Q: What is the target?

A: It is a PemK/MazF family toxin from a type II toxin-antitoxin system in Actinomycetota.

Q: Here is its sequence: MRGELQWAEFVHDDGTVKRRPVLELSALELTAPFVVPATTTVRGLPSEVSLAGYGVRGVLNTLAAGPIRRDSLVEVIGFVDQPLLDEVCAALAWTTGCR

And here is the starting design, an 84-residue minibinder: MELSEEEIEKELEEFLKEFDMTPEELEEYAKKVLDSDEPLTEEQIMILEANLLYNLYQSGLLTLNQVEGIRSSRDRFKEYLKRR

Here is the predicted structure of the unmutated complex.
């Protein structure tokens, strides 16, 4: 659901599984939800949006946005507010060349 | 300006050819670059932008502004190539 913050599991090349928070951006139900993953690697780019106040470390990085399998979404954290969604949309615009 | 879906796909394919990568290779590249702790180079940001545009296209989520931005992004990359 758009604005839903969830834990997602990502499988790496060496077979390890990492959990990262992701924010769902798709407004419609999709077979593959479109998400923005969080990262603890903060570079200070306009592509990044802070998650302070949601109980997770790091930033959402719109450079990493893309579709994810729905079965990779493993646990709901909560919902973000509209001001955060507006920040993410602005970061996406920057990341897609609106600069 | 309005582009048909076929025209949009052609623009993205031509943009991806600048990097000599399939969409699958581009996704793997993006994962490796974003997993590092290193600062991103200008070239890496342009490649990641192309990956994001492709992901938005494949998900049916490109806006009209983003469609118009494909040409601008491709032109910026071509100018970058002239400088390096």

What site does it cover?

A: Mostly target loops, along with the C-terminal helix and tail. All structures and binding effects discussed here are computed predictions, not measurements. Each trial changes the binder and is compared with the reference, the best design so far.

Q: What does asparagine 55 to lysine do in the first trial?

A: It is predicted to boost binding, and the reference now carries it. In the binder's third helix, Lys55 keeps asparagine's hydrogen bond to the target's Ala65 backbone and its contacts with Gly66 and Pro67, while also reaching Phe34. Lysine's longer hydrocarbon stretch may suit that aromatic ring.

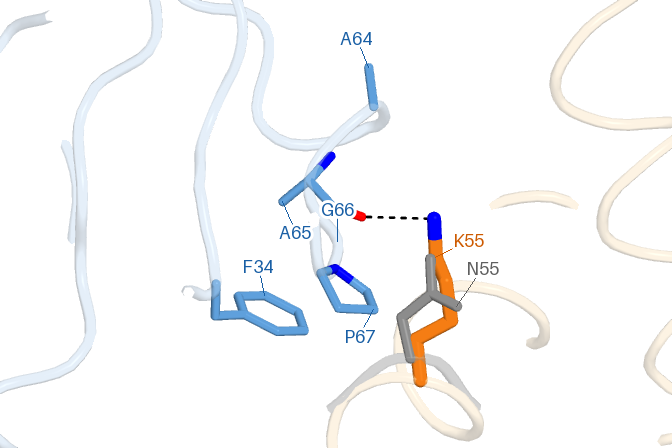
Asparagine 55 to lysine near target Phe34 and Ala64 to Pro67, with the old side chain gray, the new one orange and target residues blue. Each close-up shows one of several predicted models, with close polar atoms joined by dashes; the text goes by what most predictions agree on, which may be fewer bonds.

Q: And leucine 56 to serine, next door?

A: Predicted affinity decreases sharply. Serine still touches target Phe34, but binder Lys55 loses that contact. A small polar group probably covers the ring less well than leucine.

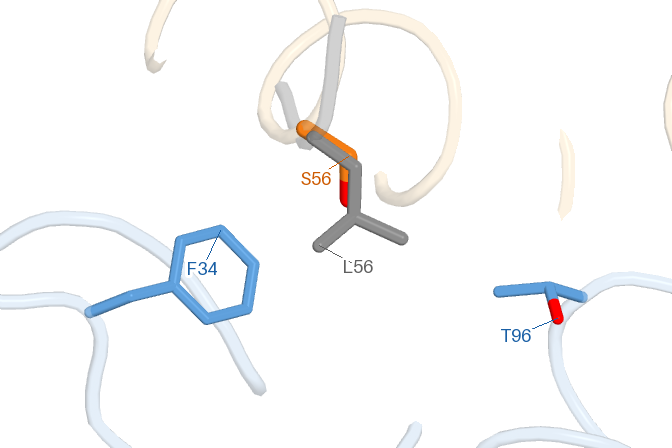
Leucine 56 to serine, with target Phe34 and Thr96.

Q: What about serine 36 to proline with leucine 40 to tryptophan?

A: The pair is predicted to be very harmful. Both original loop residues meet target Arg43, Ser36 through a backbone hydrogen bond and Leu40 through packing. The variant cannot be placed reliably on the target, so its contacts are unknown and neither change can be singled out.

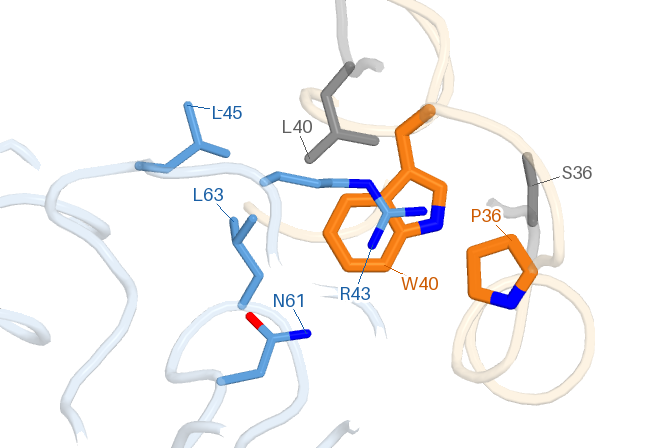
Serine 36 to proline and leucine 40 to tryptophan, with target Arg43, Leu45, Asn61 and Leu63.

Q: How does arginine 76 to glutamine fare?

A: It is predicted to diminish binding greatly. Arg76, in the binder's fourth helix, lies near the like-charged target Arg99 but hydrogen-bonds to the backbone of Gly97. Glutamine only grazes both, suggesting that the bond is worth more than relief from repulsion.

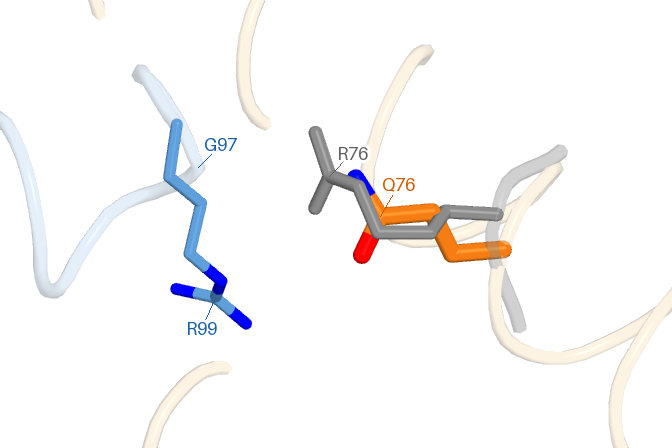
Arginine 76 to glutamine, with target Gly97 and Arg99.

Q: What happens with leucine 56 to phenylalanine?

A: Predicted affinity decreases steeply. The ring adds target Leu92 and Thr96 to the Phe34 contact, but binder Lys55 loses both target Phe34 and its bond to Ala65. Together with the serine trial, this suggests that leucine's size and shape fit here.

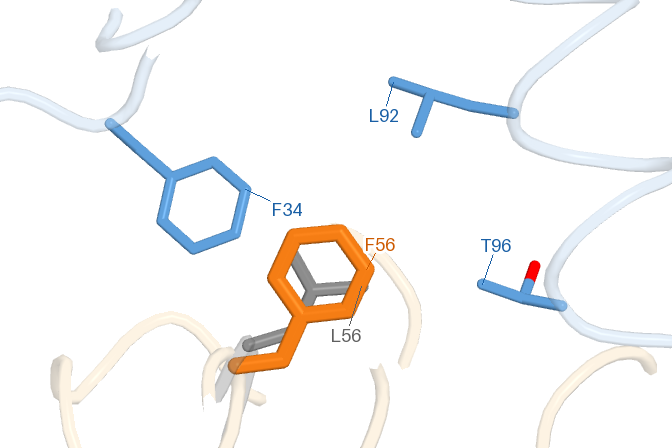
Leucine 56 to phenylalanine, with target Phe34, Leu92 and Thr96.

Q: And leucine 53 to phenylalanine?

A: This is predicted to be harmful. Either side chain rests against target Thr96 from the third helix, but with phenylalanine, binder Glu49 loses its own Thr96 contact and its hydrogen bond to target Gly97. The ring may disturb its neighbour one turn away.

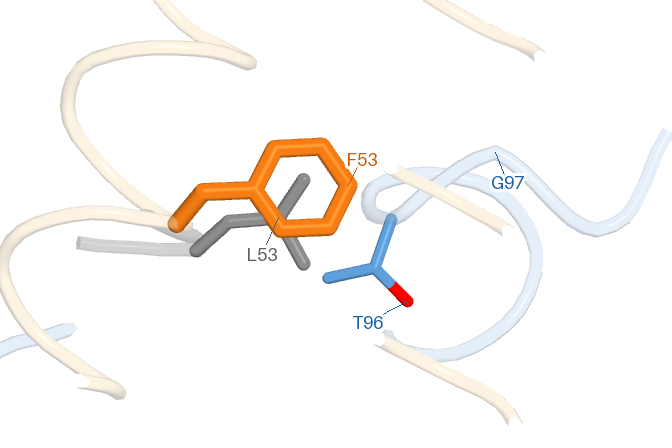
Leucine 53 to phenylalanine, with target Thr96 and Gly97.

Q: What comes of combining glutamate 38 to arginine, leucine 52 to methionine and leucine 61 to arginine?

A: Predicted affinity decreases greatly. In the reference, the backbone of loop residue Glu38 bonds to target Arg43, while third-helix Leu52 and loop residue Leu61 both touch target Phe34. Added positive charge may suit neither spot, but no dependable arrangement emerges to separate the three effects.

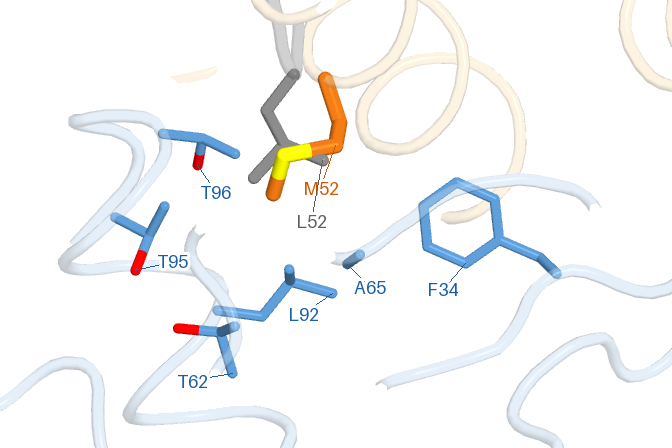
Leucine 52 to methionine, with target Phe34, Ala65, Thr95 and Thr96.

Q: How about glutamate 49 to threonine with leucine 53 to tyrosine?

A: Together they are predicted to diminish binding. Tyr53 adds a hydrogen bond to the target's Thr96 backbone, but Thr49 hardly reaches the target, giving up glutamate's salt bridge to Arg99, bond to Gly97 and packing against Thr96. Those losses plausibly outweigh the gain.

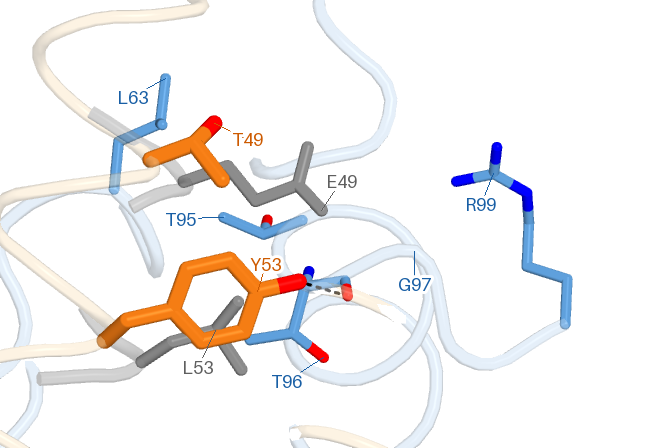
Glutamate 49 to threonine and leucine 53 to tyrosine, with target Thr95, Thr96, Gly97 and Arg99.

Q: And a trial of leucine 3 to tyrosine, leucine 48 to isoleucine and glutamate 49 to glutamine?

A: The set is predicted to be harmful. Binder position 3 makes no lasting contact, and position 48 touches target Leu63 either way. Gln49 bonds to the target's Thr95 backbone but lacks the Arg99 salt bridge, a likely cost that this trial does not isolate.

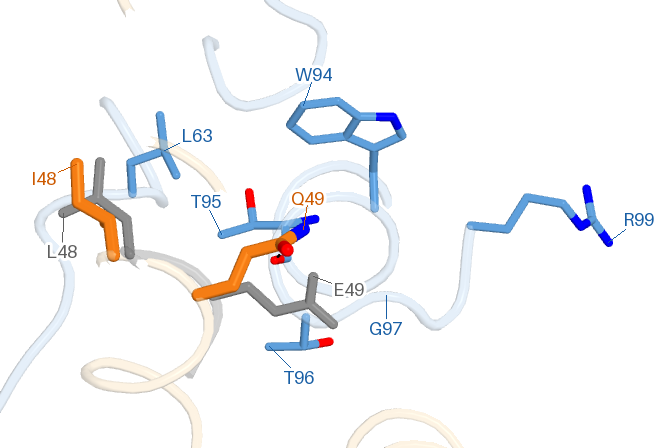
Leucine 48 to isoleucine and glutamate 49 to glutamine, with target Leu63, Thr95 and Arg99.

Q: What does leucine 61 to tryptophan do?

A: It is predicted to diminish binding severely. The larger loop residue keeps target Phe34 and reaches Leu25 and Ser26, but binder Lys55 parts from Phe34, and binder Ile45 from target Trp94. The bulk may shift how the third helix sits.

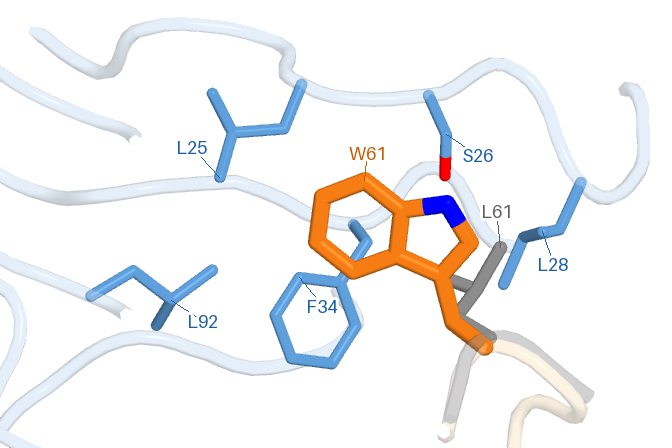
Leucine 61 to tryptophan, with target Leu25, Ser26 and Phe34.

Q: What about leucine 34 to isoleucine with aspartate 35 to threonine?

A: Predicted affinity decreases sharply. At the end of the binder's second helix, Leu34 lies against target Leu63 and Ala64, and Asp35 forms a salt bridge with target Arg20. Losing the charge or adding two beta-branched residues to a helix could be responsible, but the modelled complex is too uncertain to tell.

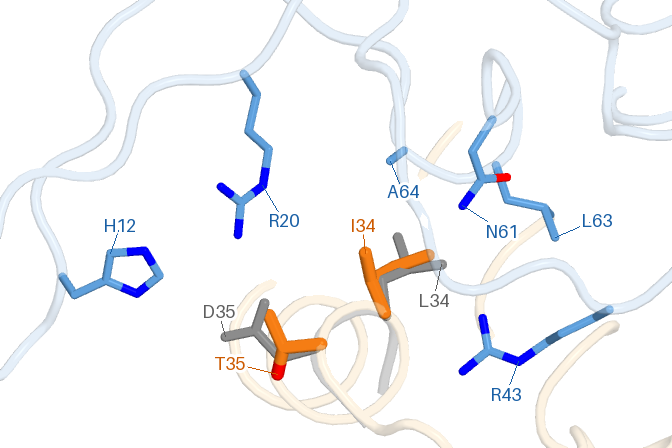
Leucine 34 to isoleucine and aspartate 35 to threonine, with target Arg20, Leu63 and Ala64.

Q: And leucine 52 to phenylalanine?

A: That is predicted to be very harmful. Leu52 nestles among target Phe34, Ala65, Thr95 and Thr96, and the variant finds no convincing placement. The space is probably too tight for a ring.

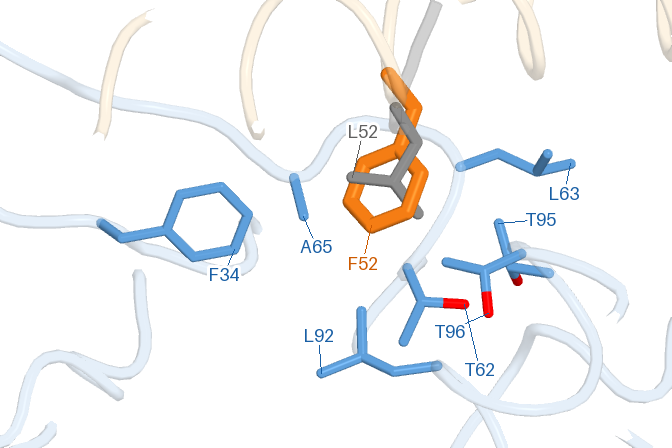
Leucine 52 to phenylalanine, with target Phe34, Ala65, Thr95 and Thr96.

Q: And leucine 52 to valine?

A: Predicted affinity increases, and Val52 joins Lys55 in the reference. Valine keeps target Thr95 and trades leucine's other contacts for Leu63. Binder Arg76 gains a hydrogen bond to the target's Arg99 backbone, though Lys55 loses target Phe34 and its Ala65 bond. A smaller side chain may let the helix settle more favorably.

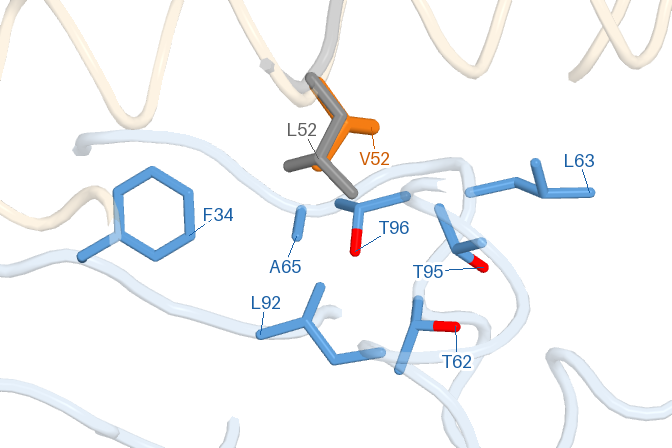
Leucine 52 to valine, with target Phe34, Leu63, Ala65 and Thr95.

Q: How does serine 73 to isoleucine fare?

A: It is predicted to diminish binding. From the fourth helix, serine only brushes target Thr96 and Gly97, whereas isoleucine presses against both. Binder Glu49 loses its contacts with those same residues, so the two side chains may compete.

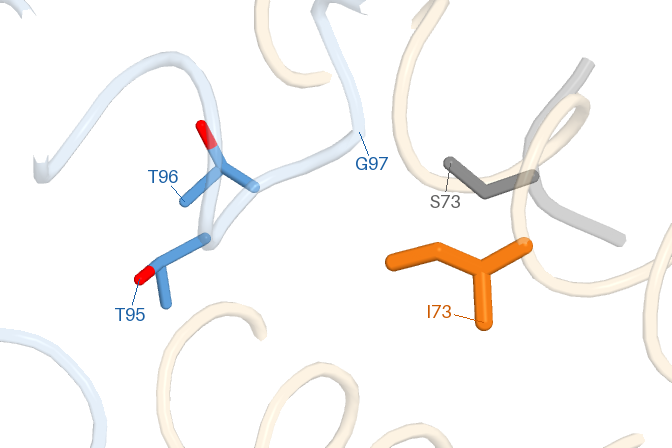
Serine 73 to isoleucine, with target Thr95, Thr96 and Gly97.

Q: What comes of glutamate 9 to arginine, methionine 46 to phenylalanine and leucine 48 to isoleucine?

A: The combination is predicted to be helpful, and all three enter the reference. Before and after, position 9 in the first helix has no stable target contact, while in the third helix position 46 skims target Arg99 and position 48 touches target Leu63. The contacts do not explain the gain.

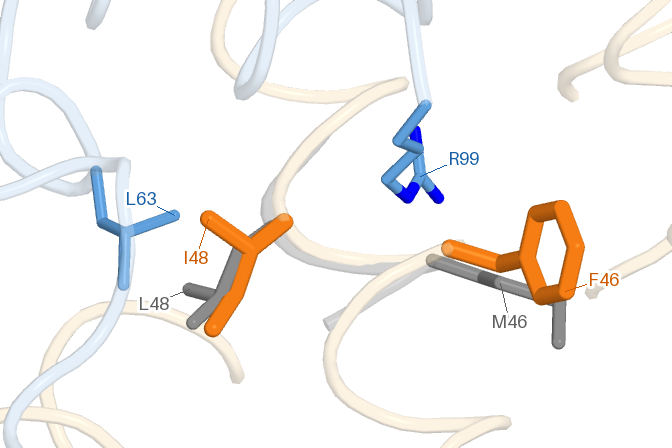
Methionine 46 to phenylalanine and leucine 48 to isoleucine, with target Leu63 and Arg99.

Q: What does glutamate 49 to glutamine do alone?

A: Predicted affinity decreases. Glutamine hydrogen-bonds to the backbones of target Trp94 and Thr95 but gives up the Thr96 contact and Arg99 salt bridge. Since the two side chains are similar in size, the negative charge probably matters.

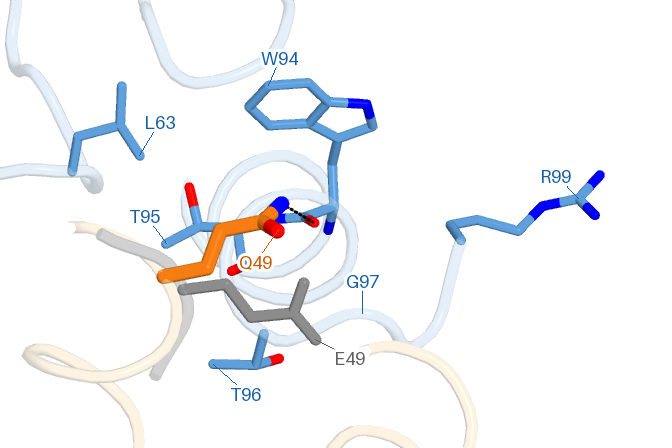
Glutamate 49 to glutamine, with target Trp94, Thr95, Thr96 and Arg99.

Q: How about leucine 26 to valine with leucine 62 to isoleucine?

A: They are predicted to boost binding, and the reference takes both. Neither binder position 26, in the second helix, nor 62, in a loop, holds a lasting target contact before or after, so the contacts offer no explanation.

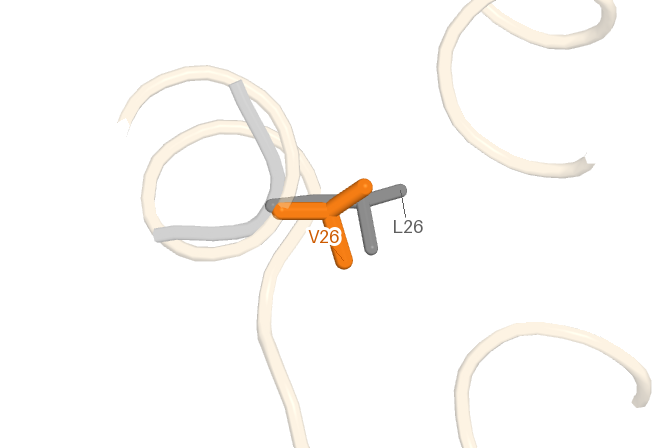
Leucine 26 to valine, with no target residue close enough to be drawn.

Q: And leucine 40 to glutamine, glutamate 49 to serine and valine 52 to histidine?

A: This trial is predicted to be very harmful. It replaces the side chains that meet target Arg43, Arg99 and Thr95, respectively, and yields no trustworthy complex. Lost packing, lost charge and crowding could each contribute.

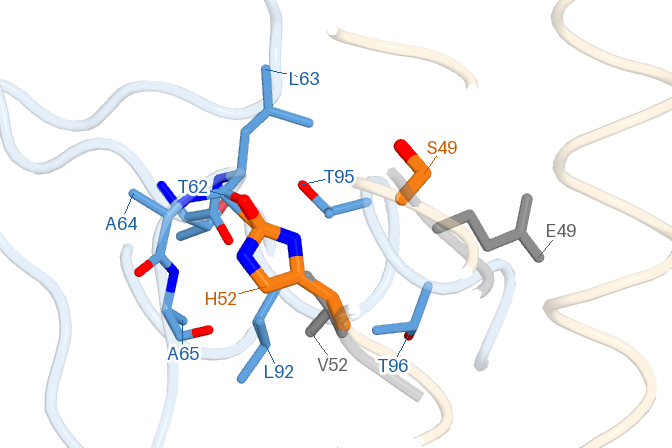
Glutamate 49 to serine and valine 52 to histidine, with target Leu63, Ala65, Thr95 and Thr96.

Q: Which design is best overall?

A: The one carrying Arg9, Val26, Phe46, Ile48, Val52, Lys55 and Ile62. Its interface is modelled with confidence, and its predicted binding is far better than that of the start.

Its sequence is: MELSEEEIRKELEEFLKEFDMTPEEVEEYAKKVLDSDEPLTEEQIFIIEANVLYKLYQSGLITLNQVEGIRSSRDRFKEYLKRR

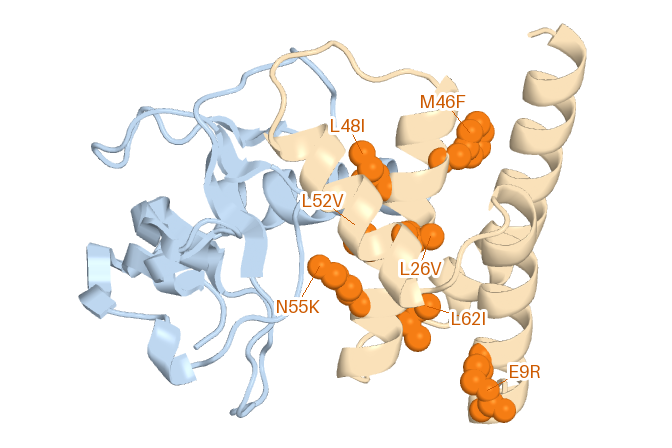
The whole final complex, with the target pale blue, the binder pale orange and side chains that differ from the start as orange spheres.

Q: What does this target want from a binder?

A: The predictions favor a third helix with modestly sized aliphatic side chains: Ile45, Ile48, Val52, Leu53 and Leu56 against target Trp94, Leu63, Thr95, Thr96 and Phe34, respectively. Binder Leu34 adds cover for target Leu63, and binder Leu61 for target Phe34. Around that core, they favor a negative Glu49 facing target Arg99, a long Lys55 beside target Pro67, and Arg76 bonding to the target's Gly97 backbone. They also favor preserving the binder loop from Ser36 to Leu40, which holds target Thr41 and Arg43.

They disfavor aromatic rings at binder positions 52, 53, 56 and 61, serine at 56, isoleucine at 73, and glutamine at 49 or 76. A larger side chain often touches more of this target while costing its neighbours their contacts, and predicted affinity decreases.